Interface mutations in a nanobody designed against Im:7150988

Target, Im:7150988 from Euteleosteomorpha (possibly a single domain): CGTSYASFKKEFLETHNAYRALHHAPPLEYNDELNEAAQKWADHCLKKMTLGHSNTDDGEKIQKASFQNPNQKIRSVTFRFYLISGFHPAGHFTQVVWKSSKELGVGLATDGHTVFVVGQYREAGNNTNPGYYEKNVLPKE

Starting nanobody: DVQLQASGGGSVQAGGSLRLSCVASQNIISRWAVGWYRQVPGSQRERVALIVFDELHYAGSVEGRFTISRDNAKNSIYLQMNNLKPEDSAVYYCRAEGSGDYWGQGTQVTVSS

Structure prediction before any mutation:
Amino acid sequence: CGTSYASFKKEFLETHNAYRALHHAPPLEYNDELNEAAQKWADHCLKKMTLGHSNTDDGEKIQKASFQNPNQKIRSVTFRFYLISGFHPAGHFTQVVWKSSKELGVGLATDGHTVFVVGQYREAGNNTNPGYYEKNVLPKE
Amino acid sequence: DVQLQASGGGSVQAGGSLRLSCVASQNIISRWAVGWYRQVPGSQRERVALIVFDELHYAGSVEGRFTISRDNAKNSIYLQMNNLKPEDSAVYYCRAEGSGDYWGQGTQVTVSS
Repeated sequence: CGTSYASFKKEFLETHNAYRALHHAPPLEYNDELNEAAQKWADHCLKKMTLGHSNTDDGEKIQKASFQNPNQKIRSVTFRFYLISGFHPAGHFTQVVWKSSKELGVGLATDGHTVFVVGQYREAGNNTNPGYYEKNVLPKE
Repeated sequence: DVQLQASGGGSVQAGGSLRLSCVASQNIISRWAVGWYRQVPGSQRERVALIVFDELHYAGSVEGRFTISRDNAKNSIYLQMNNLKPEDSAVYYCRAEGSGDYWGQGTQVTVSS
């Protein structure tokens, strides 16, 4: 449904930017190319019922979730991106707040019981070269 | 577009109190990062206080003296400033960050010895 997806996209961006503000990172903006790629990959993940990364040089994070209450899914999914990843180098959290990432794409695919959310980020975060985490993942205060 | 209207500044002697208000033109206070920043001439704006969902964050220099709060029904955020010091003198700006990034016009706070 277009209205439900549009509401999800709005909230996904807003939630990213709220957490980015905590970590002194500039707000992200949607990119249509990234949105299209993320949506194609979300559709793929749902069709296969599996988690796997696409063939992309952009940052990519994928979350599978089950919906038990429809009203909780949009914010809860973004919140899980922030909370579940922790501080691991490949984690969702560090990509969400990665300072040098400027653009976001998101795809959501669901069969009503299972959902896949794919986020894509440009420039890619989670670069493990020395100094990149310190420069891009700033503390809350 | 979101418009933010800040008010409540003024002059007060050290040790005094002021309460700043900021009204948003849209219903975004519960969903966006909202907060207060301040600027003295010649310096960058510094974050004073921020609300993100259920989390409240304060600059170390104001913690324990300032309290940020919100009223979602009135689309407003507030900054209660107690035990004011001359160092708190600045223009105070409210800011909202979400699907955009918007600033209020600022309100002057002047604390005299």

The site centers on a target helix that presents charged Lys10 and Glu14, followed by a more hydrophobic stretch comprising Ala18, Tyr19, Ala21 and Leu22. Both chains are numbered sequentially, without an antibody numbering scheme. All structures and binding changes described here are computed predictions, not measurements.

In the starting nanobody, Arg31 and Trp32 of CDR1 engage target Glu14, while Ala33 rests on Ala18. CDR2 residues Leu50, Val52, Phe53 and His57 cover much of the hydrophobic stretch, and Glu55 forms a salt bridge with target Lys140. In CDR3, Glu97 lies against target Ala21 and the Gly98 backbone hydrogen-bonds to Asn17. This design is the initial running best.

The first variant, R31T with V52I, is strongly disfavored by the calculation. Threonine cannot keep the arginine's salt bridge to target Glu14, and isoleucine adds bulk where valine meets target Ala18, Tyr19 and Leu22. No reliable pose is obtained, so neither change can be singled out.

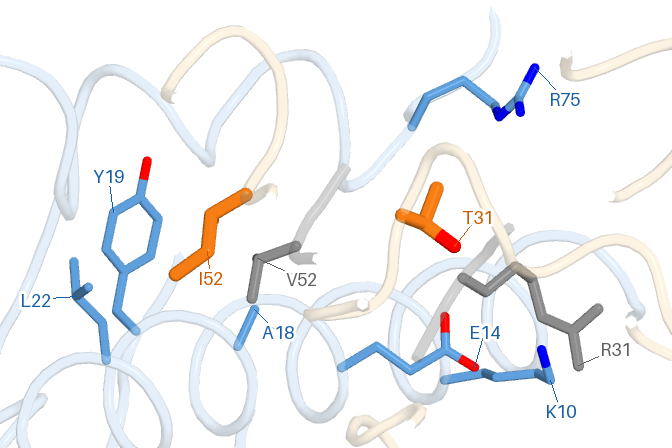
R31T and V52I near target Glu14, Ala18, Tyr19 and Leu22, with old side chains gray, new ones orange and target residues blue. Dashes in these pictures mark polar contacts in a single prediction; some don't hold up in repeat predictions, and the text doesn't count them.

Combining W32Y, V52I and S99T gives a strongly disfavored variant. Binder Trp32 both lies against target Glu14 and hydrogen-bonds to it, an arrangement tyrosine may not reproduce, whereas Ser99 is peripheral. The new contacts cannot be assigned with confidence.

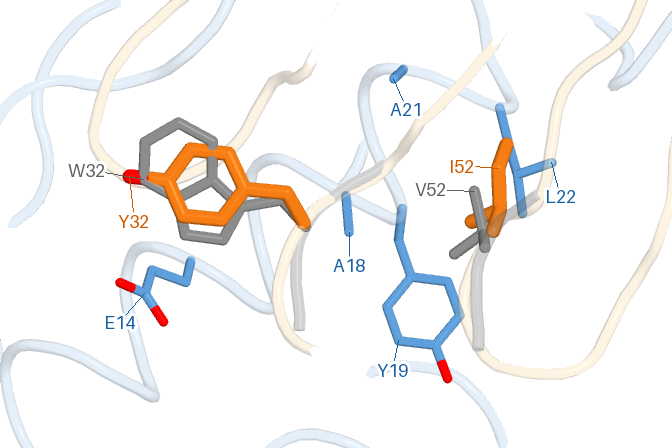
V52I and W32Y overlaid on the earlier pose, near target Glu14, Ala18 and Leu22.

V52I paired with G98S is strongly disfavored as well. Serine adds a side chain where the binder backbone bonds to target Asn17, and the resulting complex is uncertain. The recurrence of V52I suggests limited room against the helix, although that mutation has not been isolated.

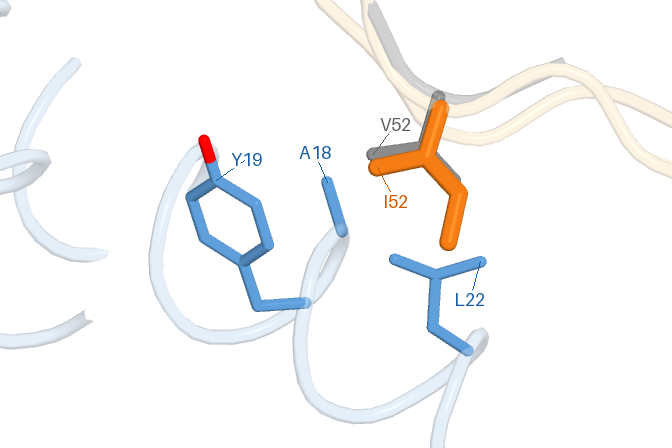
V52I overlaid on the earlier pose, with target Ala18, Tyr19 and Leu22.

For R31D with V52W, the calculation is strongly unfavorable. Aspartate puts a negative charge where arginine paired with target Glu14, and tryptophan is far larger than the valine it replaces. Repulsion and crowding are plausible, but there is no dependable structure to confirm either.

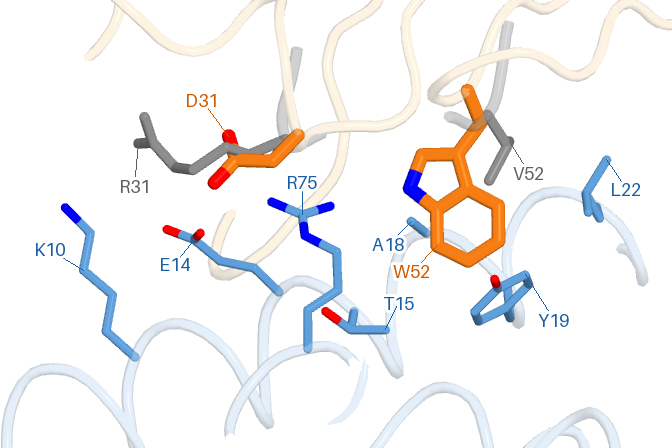
V52W and R31D superimposed on the earlier pose, near target Lys10, Glu14, Tyr19 and Leu22.

A variant carrying F53G, G98D and S99G is strongly disfavored. It removes the binder ring that covers target Thr15, Ala18 and Tyr19 while altering the charge and flexibility of CDR3. Lost hydrophobic contact may contribute, though the nanobody cannot be placed reliably.

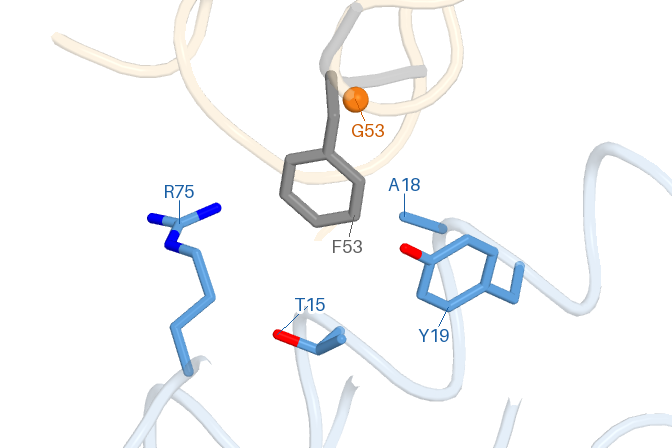
F53G overlaid on the earlier pose, with target Thr15, Ala18 and Tyr19.

R31K and F53L together are strongly disfavored by the calculation. Lysine keeps the charge that paired with target Glu14, and leucine remains hydrophobic, yet no convincing pose emerges. Side-chain shape may therefore matter at one or both positions.

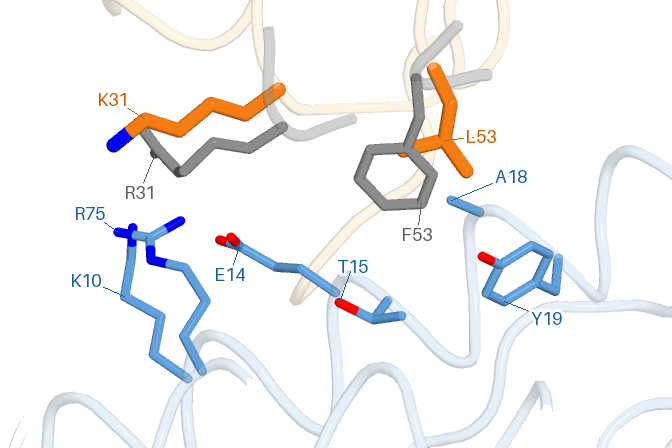
F53L and R31K near target Lys10, Glu14, Thr15 and Tyr19.

The combination of R31T, E97F and G98S is strongly favored and becomes the running best. Binder Thr31 trades the salt bridge to target Glu14 for a hydrogen bond, contacts Glu11 and removes a positive charge beside Lys10. Binder Phe97 covers target Leu22 as well as Ala21, a nonpolar surface that probably suits a ring better than a carboxylate. Binder Ser98 hydrogen-bonds to the target Glu14 backbone and sits against Asn17 and Ala18.

The pose also shifts. Binder Tyr37 gains a hydrogen bond to target Glu141, Asp54 a salt bridge to target Arg75, and Phe53 a contact with target Phe79. Binder Trp32 and Arg47 lose their hydrogen bonds to target Glu14 and Ala21, respectively. No single mutation can be credited, but the presence of R31T and G98S here adds to the suspicion that V52I harmed the earlier variants.

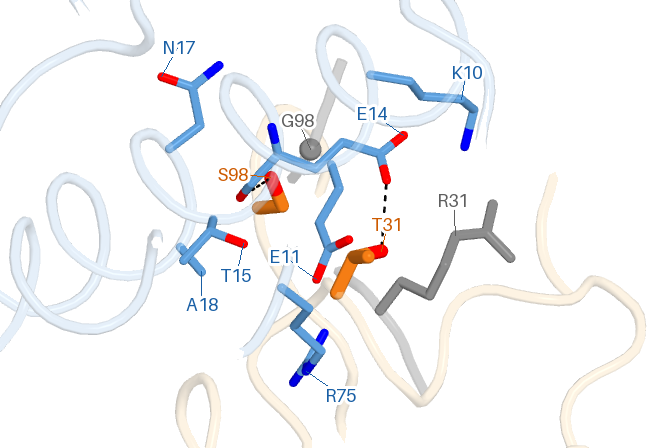
R31T and G98S with target Lys10, Glu11, Glu14, Asn17 and Ala18.

On this new background, S30V with T31Y is favored, and both mutations are carried forward in the running best. Binder Tyr31 lacks the threonine's hydrogen bond but lies across target Lys10, Glu11 and Glu14, whose aliphatic segments can support a broad, neutral ring. Binder Val30 makes no consistent contact, while Phe53 moves from target Tyr19 toward Glu11 and Leu50 gains contact with target Leu22. Broader packing may explain the gain, although the two mutations are not separated.

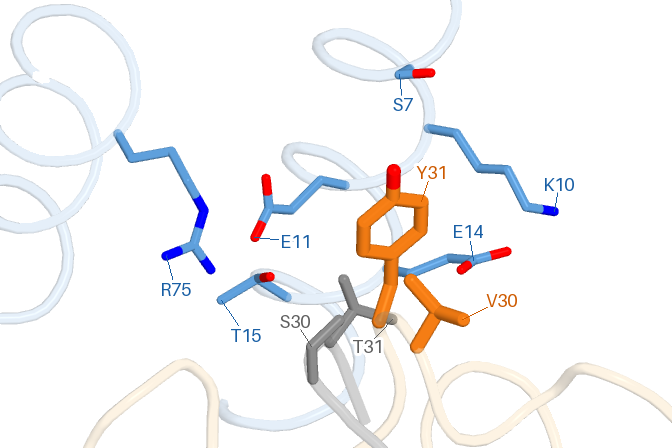
T31Y and S30V with target Lys10, Glu11, Glu14 and Arg75.

Introducing Y31H, A33E and F97Y is strongly disfavored. The mutations shrink the ring lying on target Lys10, Glu11 and Glu14, introduce a charge near Ala18, and bring a hydroxyl to the patch formed by Ala18, Ala21 and Leu22. Burying polar groups could be costly, but the pose is too uncertain to tell.

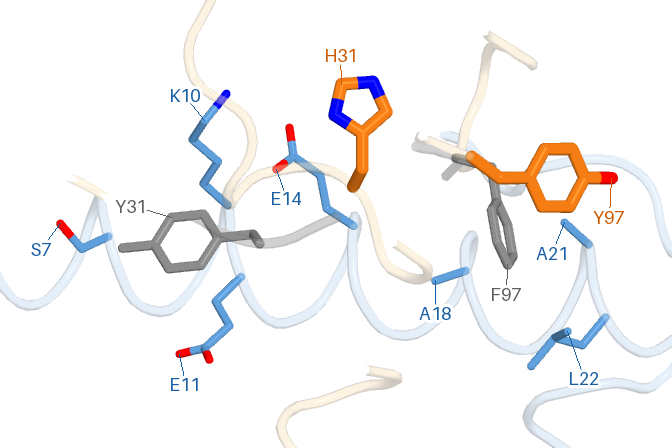
Y31H and F97Y overlaid on the earlier pose, near target Glu11, Glu14, Ala21 and Leu22.

Y31R with F97Q is disfavored by the calculation. In a shifted pose, binder Arg31 forms salt bridges with target Glu11 and Glu14 but again approaches Lys10. Binder Gln97 hydrogen-bonds to the target backbone at Asn17 and Ala25 while giving up Ala18 and Leu22. The new polar interactions apparently fail to repay the lost aromatic packing and nearby like charge.

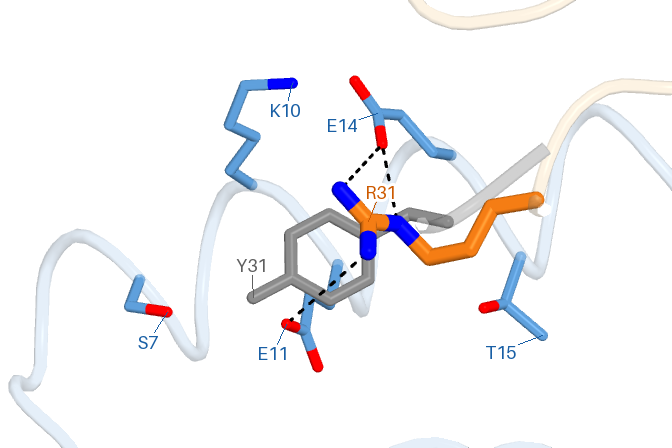
Y31R with target Lys10, Glu11 and Glu14.

When Y31H is combined with E55L, the result is strongly disfavored. Binder His31 only grazes the helix that tyrosine covered. In the running best, Glu55 hydrogen-bonds to target Tyr19 and rests on Phe79, whereas leucine keeps neither contact. Both losses may matter, and a restored hydrogen bond from binder Trp32 to target Glu14 does not offset them.

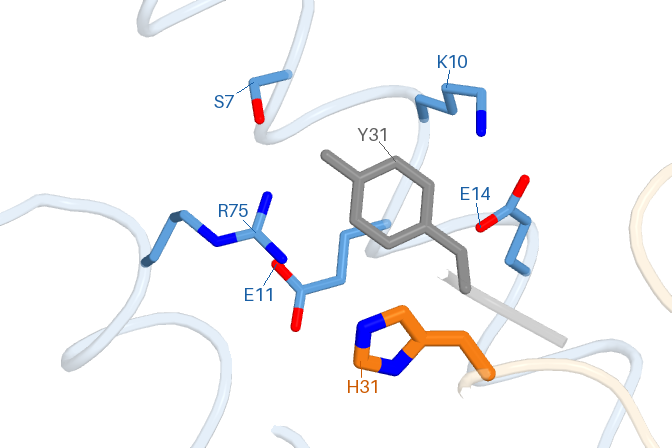
Y31H with target Lys10, Glu11 and Glu14.

The H57Y and F97L variant is strongly disfavored and has no well-defined pose. Binder His57 only brushes target Lys140 in the running best, whereas Phe97 covers target Ala18, Ala21 and Leu22. Leucine may fill that patch less well, though an effect of the larger residue at binder position 57 cannot be excluded.

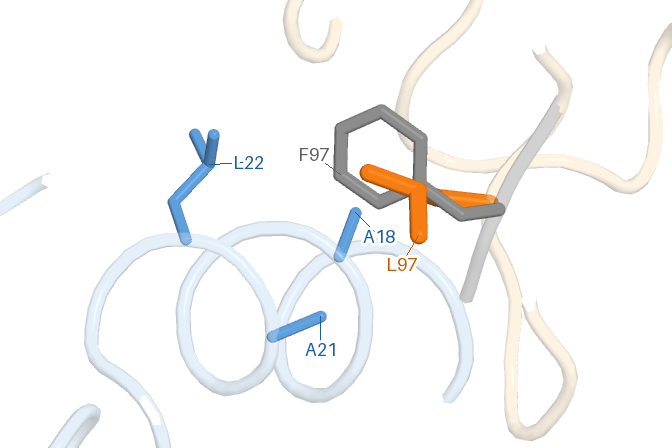
F97L superimposed on the earlier pose, with target Ala18, Ala21 and Leu22.

Pairing E55L with S98N is strongly disfavored by the calculation. Leucine cannot supply the hydrogen bond to target Tyr19, and asparagine may be too long to reproduce the serine's bond to the Glu14 backbone. These inferences rest on the old contacts, since the variant's placement is unreliable.

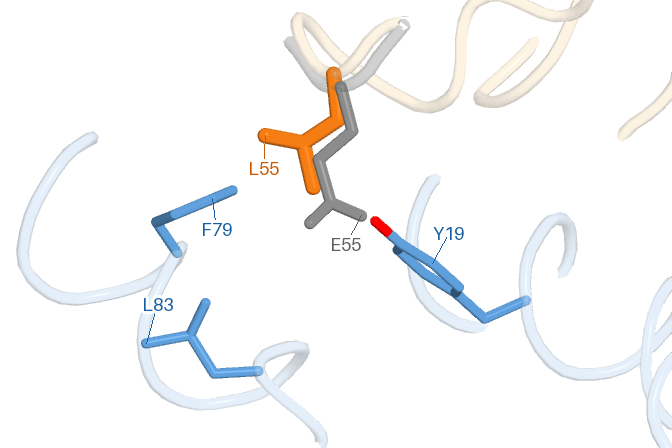
E55L overlaid on the earlier pose, with target Tyr19, Phe79 and Leu83.

L50M together with F53I is disfavored. Methionine preserves the contact with target Leu22, while isoleucine keeps Thr15 and Phe79 and gains Tyr19 but no longer reaches Glu11 or Arg75. Binder Glu55 also loses its hydrogen bond to target Tyr19. Although binder Tyr31 and Trp32 gain hydrogen bonds, these seem insufficient to compensate.

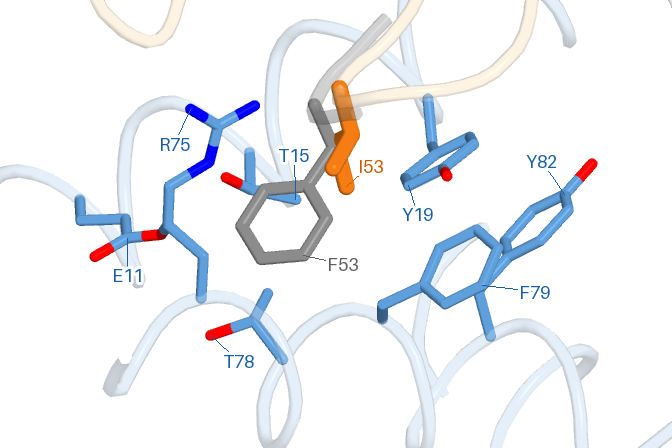
F53I with target Glu11, Thr15, Tyr19, Arg75 and Phe79.

With W32Y, F53P and F97Y, the design is strongly disfavored. All three alter aromatic residues that lie on the target helix, and proline may also distort the CDR2 backbone. Without a trustworthy pose, the cause remains unresolved.

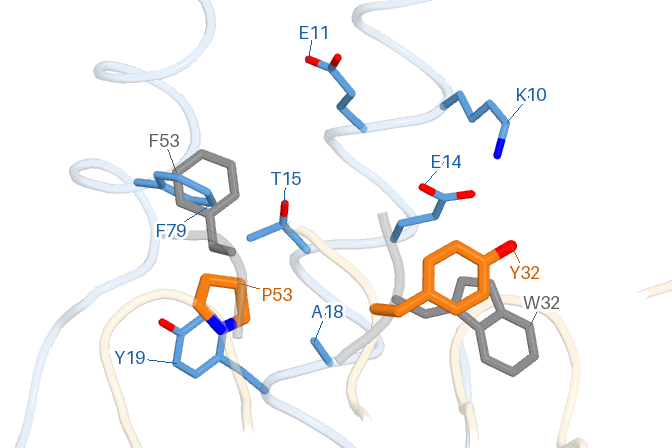
F53P and W32Y with target Glu11, Glu14, Thr15 and Phe79.

A variant bearing Y31N, H57W and S99L is strongly disfavored by the calculation. Asparagine removes the ring spanning target Lys10, Glu11 and Glu14, and the other mutations enlarge binder residues at the rim of the interface. The modelled complex is too uncertain to distinguish lost packing from crowding.

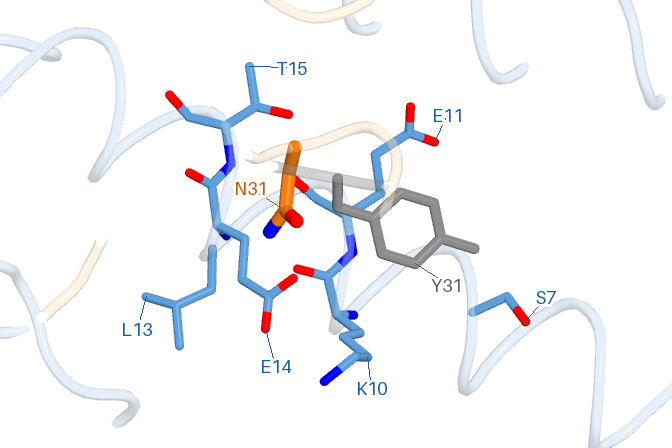
Y31N overlaid on the earlier pose, with target Lys10, Glu11 and Glu14.

The overall best design carries S30V, R31Y, E97F and G98S. It is strongly favored over the starting nanobody, and its interface is predicted with confidence.

Final nanobody: DVQLQASGGGSVQAGGSLRLSCVASQNIIVYWAVGWYRQVPGSQRERVALIVFDELHYAGSVEGRFTISRDNAKNSIYLQMNNLKPEDSAVYYCRAFSSGDYWGQGTQVTVSS

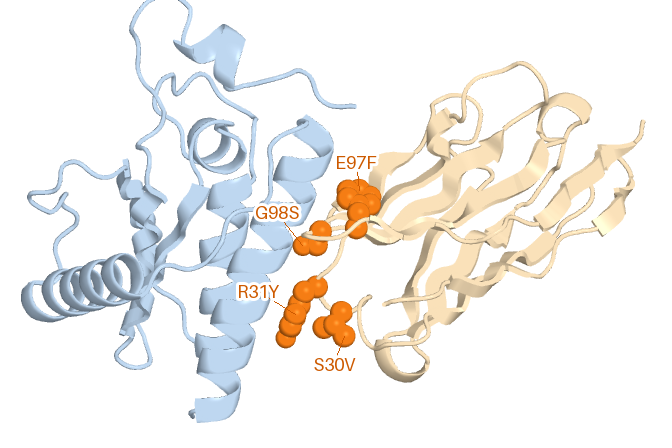
The final complex, with the target pale blue, the binder pale orange and side chains that differ from the start as orange spheres.

Against this target, the predictions favor aromatic side chains along the helix. Binder Tyr31 spans target Lys10, Glu11 and Glu14, with Trp32 also on Glu14; binder Phe53 bridges target Glu11, Thr15, Arg75 and Phe79; and binder Phe97 covers target Ala18, Ala21 and Leu22. The aliphatic Leu50 and Val52 complete this packing against target Leu22 and Tyr19. Polar binder residues supply specific partners: the small Ser98 for the target Glu14 backbone, acidic Asp54 and Glu55 for target Arg75 and Tyr19, and Tyr37, Arg47 and Arg95 for target Glu141.

The predictions disfavor variants that enlarge binder Val52, replace Phe53 or Phe97 even with similar residues, exchange Tyr31 for a charged or smaller polar side chain, or put leucine at position 55. Because every variant changes several residues, these position-specific preferences remain inferences.